Side-chain replacements in a nanobody against a winged helix-turn-helix protein

The target was the winged helix-turn-helix domain-containing protein from Aliarcobacter cryaerophilus.

Target sequence: MEENNLLQIKLDKNIYYSFVDKNIIKNGEKITLTKNEVLFLELLLEKPNHLISKNIIENSVFKASVDENTLRNMVYRLRKKIDTDTIATIKDLGYIIKIK

Starting nanobody, numbered sequentially along the chain: QVQLVESGGGLVQPGGSLRLSCVASGFTFNSDYITFMGWFRQAPGKEREGLSRIFSSSGSLTSYSDSVKGRFTISRDNAKNTVYLQMNSLKPEDTAVYYCARLDIPPTGSGLIRYWGQGTQVTVSS

This is the structural model for those sequences.
């Protein structure tokens, strides 16, 4: 069995993230992520099913405060690549990645 | 240098249980790397097979191969730098040398840095 199968995580039905390749695998096809999308997704995956605050995201992903549209636009684009239901917005607080 | 030492192997009857331990030492963690600890096994004449992995920093994101899912449980004790594999409902086909591994993934690109233990023998025989 290849080590890469153990270093993929299932995000949803037929949707996986490869930690080694830093991409989404959706229905068997690879979808490229930007550097900041990788940092954001991996930040959420360190504590799945737990709230990650906006301040933590700014410090860890952007290394600076960013306007609301910058973070929201990144999350919007990431959701289109993986699925809208996997990453939940907690209004005024931050984001949660839901892993079953 | 990273050192991984497995223990807890032995002879057990089918249906029995064993708990393997892996003590990690001798290293500096790069906080930018994603680090997993994992268990692999190799039966005589076969390729090494990945069984389970756990996210080193938080102890979350456990995963299992289909061959062991439901029977084996990976866990860790951060205070002891130790990772465990609880093996229940053992079968003769689980007979193999079991290896602990550390798997470091750089943040900036594809790649995998692998560290292996010496292995511990598990024999399941009636």
């Amino acid at each position: 069995m290849e080590e890469n199968n153990l270093l993929q995580i299932k995000l949803d039905k037929n949707i996986y993230y490869s930690f080694v390749d830093k991409n989404i695998i959706k229905n068997g096809e690879k979808i490229t992520l930007t550097k900041n999308e990788v940092l954001f997704l991996e930040l959420l995956l360190e504590k799945p099913n737990h709230l990650i605050s906006k301040n933590i995201i700014e410090n860890s992903v952007f290394k600076a405060s960013v306007d609301e549209n910058t973070l929201r636009n990144m999350v919007y684009r990431l959701r289109k690549k993986i699925d809208t239901d996997t990453i939940a917005t907690i209004k005024d607080l931050g984001y949660i990645i839901k892993i079953k | 240098q990273v050192q991984l030492v497995e223990s807890g192997g032995g002879l057990v009857q089918p249906g029995g249980s064993l708990r393997l331990s892996c003590v990690a030492s001798g290293f500096t963690f790069n906080s930018d790397y994603i680090t997993f600890m994992g268990w692999f096994r190799q039966a005589p004449g076969k390729e090494r097979e990945g069984l389970s992995r756990i996210f080193s920093s938080s102890g979350s994101l456990t995963s299992y191969s289909d061959s062991v899912k439901g029977r084996f449980t990976i866990s860790r004790d951060n205070a002891k730098n130790t990772v465990y594999l609880q093996m229940n409902s053992l079968k003769p086909e689980d007979t193999a040398v079991y290896y602990c591994a550390r798997l470091d993934i750089p943040p900036t690109g594809s790649g995998l840095i692998r560290y292996w233990g010496q292995g511990t023998q598990v024999t399941v025989s009636s």

The structures and binding effects described here, however plausible, were all computed rather than measured.

The first trial replaced R with G at position 114, in the nanobody's CDR3. Here the replacement lowered predicted binding. R114 had rested against the target's helical residue E3 and formed a salt bridge with it. Glycine has neither the charge nor the reach for that, which was a likely cause, although the variant could not be placed reliably on the target. The starting design remained the parent, meaning the best design so far and the basis for the next trial.

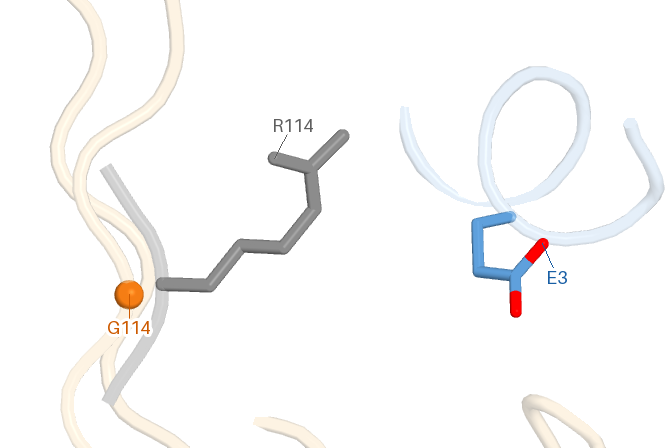
R to G at position 114 near target E3, with the old side chain in gray, the new one in orange and target residues in blue. In every panel, a dashed line is a polar contact in that particular model; the text follows the consensus of the predictions, so the two can differ.

The second trial changed P to R at position 107, also in CDR3. In silico, this raised affinity for the target by a large margin. The proline had only grazed target K22, whereas the arginine formed a salt bridge with E46 on a target helix, and the binder's neighboring T108 came to rest against target K35. A long, positive side chain apparently made use of an acidic group that proline could not pair with. R107 was carried forward.

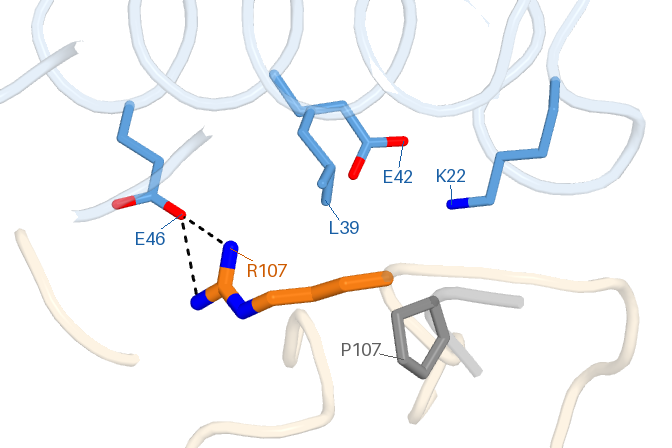
P to R at position 107, with target K22, L39, E42 and E46.

In the third trial, R to W at position 53 in CDR2 was expected to leave binding about as it was. The arginine had hydrogen-bonded to the backbone of target L6 and Q8 while leaning on L6; the tryptophan instead lay against target E3, L6 and L7. Binder F55 picked up target F19 and binder S63 bonded to the L6 backbone, but binder I105 and L112 lost touch with target V20 and L7, respectively. The gains and losses seemed to cancel, and the parent kept R53.

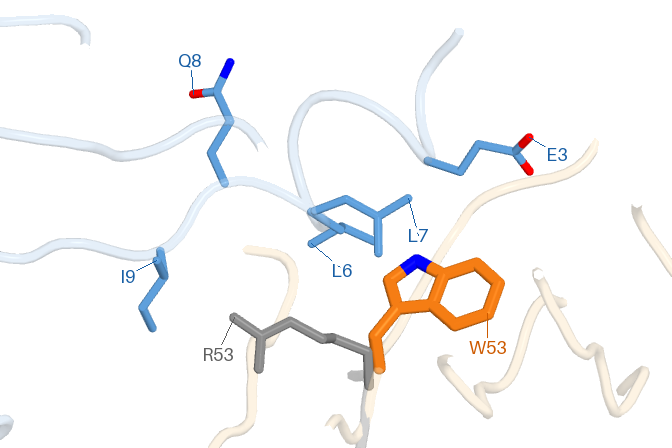
R to W at position 53, with target E3, L6, L7, Q8 and I9.

When L to F at position 103 in CDR3 was introduced into the parent, modelled binding improved. Leucine had touched only target L7, while the larger ring spanned both L7 and E3, probably covering that helical surface more fully. Two framework contacts with target M1 also appeared, a backbone-to-backbone hydrogen bond from G50 and packing from S65, so the benefit may not have been entirely local. The new parent carried both F103 and R107.

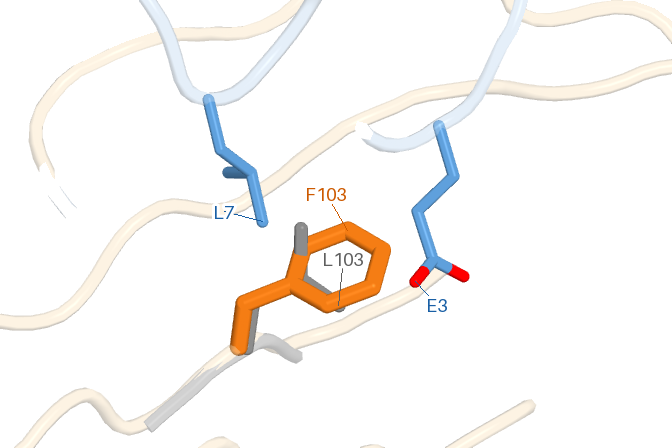
L to F at position 103, beside target E3 and L7.

For the next variant, F to G at position 103, the computed strength of binding shrank sharply. Glycine made no lasting contact where the ring had met target E3 and L7. The effect also spread: binder F36 lost target F19, binder F40 lost target L6, and binder S60 lost target P48. With phenylalanine ahead of leucine and glycine far behind phenylalanine, hydrophobic bulk here appeared to help seat the wider interface. F103 stayed.

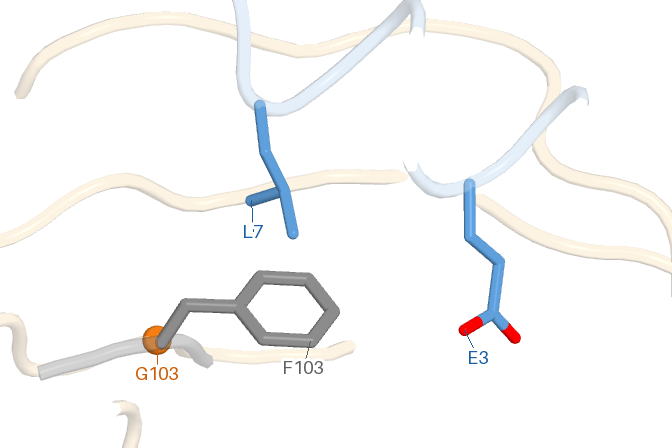
F to G at position 103, beside target E3 and L7.

The sixth trial changed G to P at position 109 in CDR3. Here the replacement kept predicted binding roughly steady. Both residues merely brushed target K22. The backbone of binder R107 gained a hydrogen bond to K22 and binder S110 met target D21, but these additions brought no clear advantage. The loop seemed to tolerate a more rigid residue at this point, and the parent was unchanged.

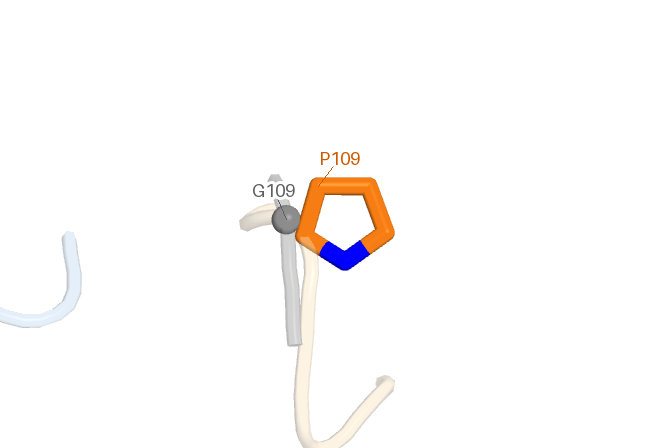
G to P at position 109, with no target residue near enough to be drawn.

The seventh trial, L to F at position 112 in CDR3, lowered affinity for the target in silico. Leucine had sat against target L7. The phenylalanine reached target E3 and V20 as well, but binder I105 lost its own contact with V20. The ring may have crowded a neighbor that was already well placed, so touching more of the target did not amount to a better fit. L112 was retained.

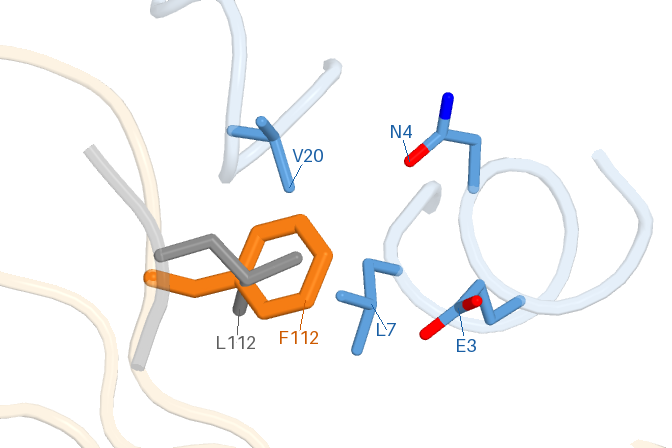
L to F at position 112, with target E3, N4, L7 and V20.

In the eighth trial, R to E at position 107 was expected to weaken binding. The salt bridge with target E46 gave way to two negative charges close together. Lost attraction and added repulsion offered a straightforward explanation, and supported the idea that charge had contributed to the earlier gain over proline. The parent kept R107.

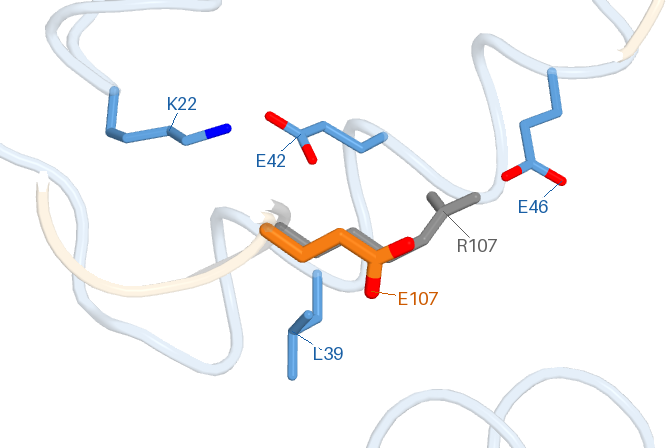
R to E at position 107, with target K22, L39, E42 and E46.

When R to W at position 114 was introduced into the parent, predicted binding was weakened. The tryptophan lay against target L7, giving up the arginine's packing and salt bridge with target E3. Binder F36 lost its contact with L7, and binder G50 and S65 both let go of target M1. Since a tiny residue and a bulky one had each fared worse than arginine, the positive charge was probably what mattered. R114 stayed.

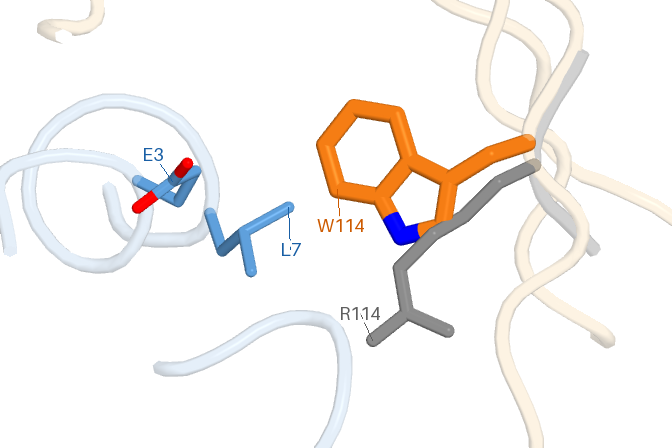
R to W at position 114, beside target E3 and L7.

For the variant with F to W at position 36 in CDR1, the modelled strength of binding fell steeply. Both rings contacted the same target residues, helical L7 and loop residue F19, so the contacts did not explain the drop. One possibility was that the larger indole fitted poorly in a space suited to phenylalanine. The parent retained F36.

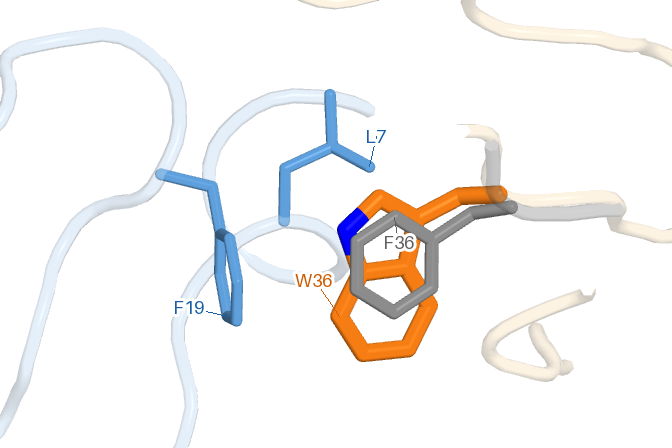
F to W at position 36, with target L7 and F19.

The eleventh trial changed F to R at position 55 in CDR2. Here computed binding held about level. Like the phenylalanine, the arginine rested against target E46, and it added a hydrogen bond to the backbone of target L45, though no salt bridge. Binder F36 gained target I9, while binder T108 lost target K35 and L39. This looked like an even trade, suggesting that a positive charge near E46 was not enough in itself. It was not carried forward.

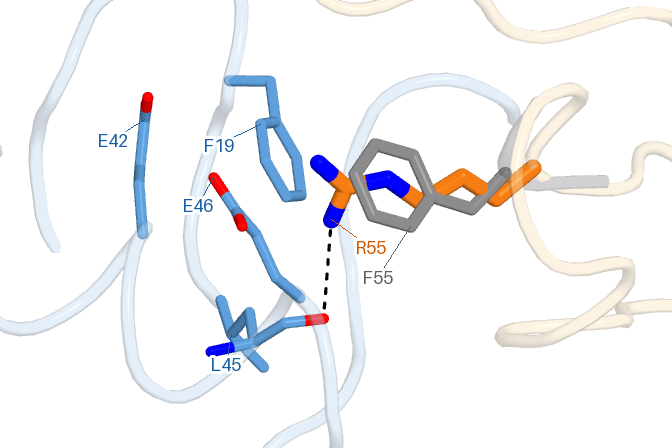
F to R at position 55, with target F19, E42, L45 and E46.

In silico, the twelfth trial, G to W at position 109, did not appreciably alter affinity. Despite its size, tryptophan only skimmed target K22, just as glycine and proline had. That such different residues behaved alike suggested a position at the rim of the interface, with little for a side chain to grip. G109 remained.

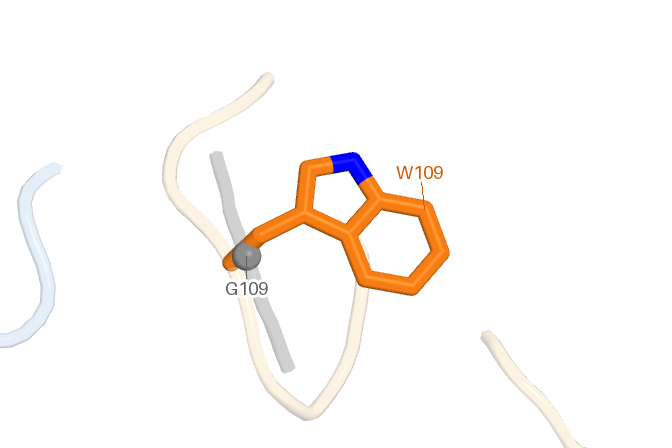
G to W at position 109, with no target residue within drawing range.

In the thirteenth trial, L to V at position 112 was expected to leave binding much as it was. The smaller side chain exchanged contact with target L7 for contact with target V20 and, unlike phenylalanine, did so at no cost to binder I105. This fitted the view that the site suited a modest aliphatic residue better than a ring. The parent kept L112.

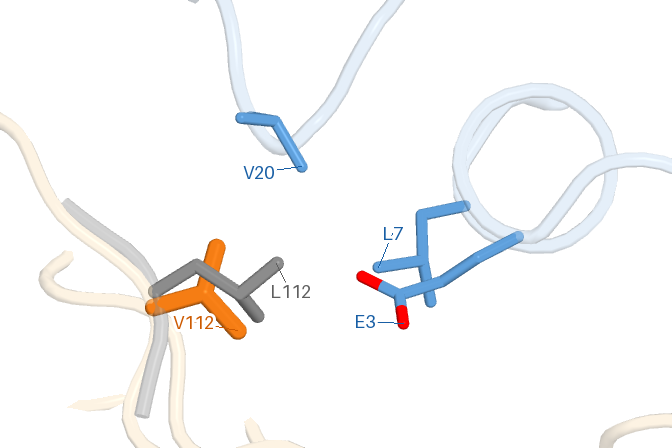
L to V at position 112, with target E3, L7 and V20.

When R to L at position 53 was introduced into the parent, predicted binding was essentially unchanged. Leucine could not make the arginine's hydrogen bonds to the backbone of target L6 and Q8, but it nestled against L6 and L7. Binder S63 packed against L6 and bonded to its backbone, and binder L61 reached target F19, while binder F40 and R114 lost their packing on target L6 and E3, respectively. As with tryptophan, new packing and the S63 bond may have compensated. R53 stayed.

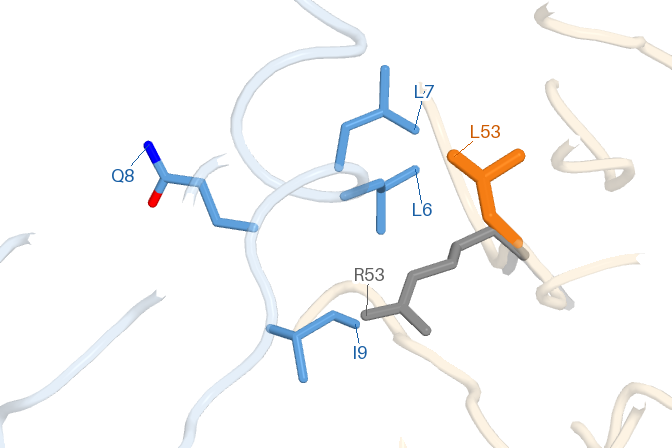
R to L at position 53, with target L6, L7, Q8 and I9.

For the variant with P to S at position 106 in CDR3, the computed strength of binding persisted. Both residues hydrogen-bonded through their backbone to K22, on a target strand. Because that bond did not involve the binder's side chain, the proline ring was probably dispensable. Serine offered no clear gain, however, and P106 was kept.

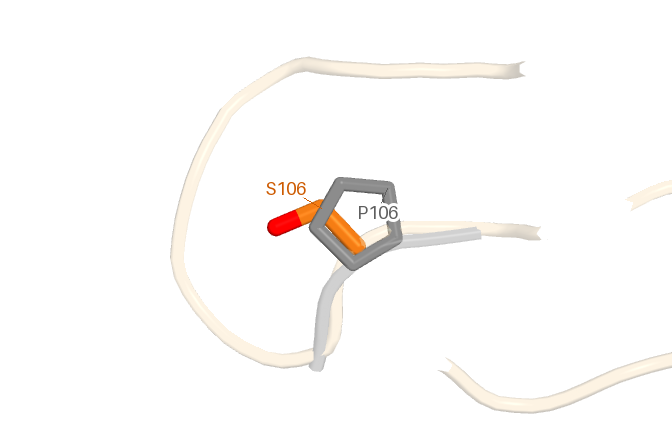
P to S at position 106, with no target residue close enough to be shown.

The sixteenth trial changed R to K at position 107. Here the replacement kept modelled binding about steady. Lysine preserved the salt bridge with target E46. Set beside the poorer results with proline and glutamate, this suggested that the position needed a positive charge on a long side chain, rather than arginine specifically. The parent again stayed as it was.

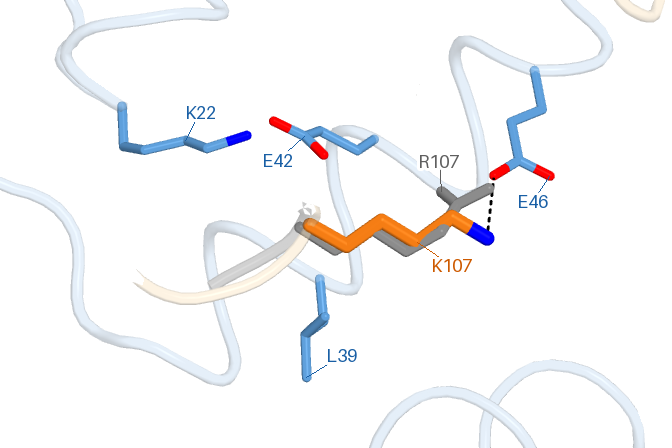
R to K at position 107, with target K22, L39, E42 and E46.

The best design overall came from the fourth trial and carried P to R at position 107 and L to F at position 103. It was predicted to bind far better than the starting nanobody, with a confidently modelled interface.

Final nanobody: QVQLVESGGGLVQPGGSLRLSCVASGFTFNSDYITFMGWFRQAPGKEREGLSRIFSSSGSLTSYSDSVKGRFTISRDNAKNTVYLQMNSLKPEDTAVYYCARFDIPRTGSGLIRYWGQGTQVTVSS

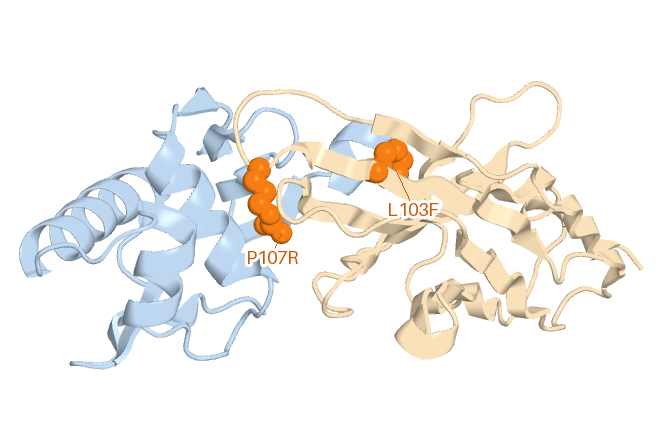
The whole final complex, with the target in pale blue, the nanobody in pale orange and the changed side chains, F103 and R107, as orange spheres.

Taken together, the predictions favored a binder that covered the target's hydrophobic patch of L6, L7, F19 and V20 and paired a positive charge with each of two target glutamates. On the binder, that meant arginine at 114 for target E3, arginine or lysine at 107 for target E46, phenylalanine at 36 and 103, and leucine or valine at 112. Binder F40 and I105 also lay on the patch but were never varied. Positions 53, 55, 106 and 109 tolerated the replacements tried without benefiting. The predictions argued against removing the charge at 114, placing proline or an acid at 107, stripping the side chain from 103, or enlarging 36 to tryptophan or 112 to phenylalanine.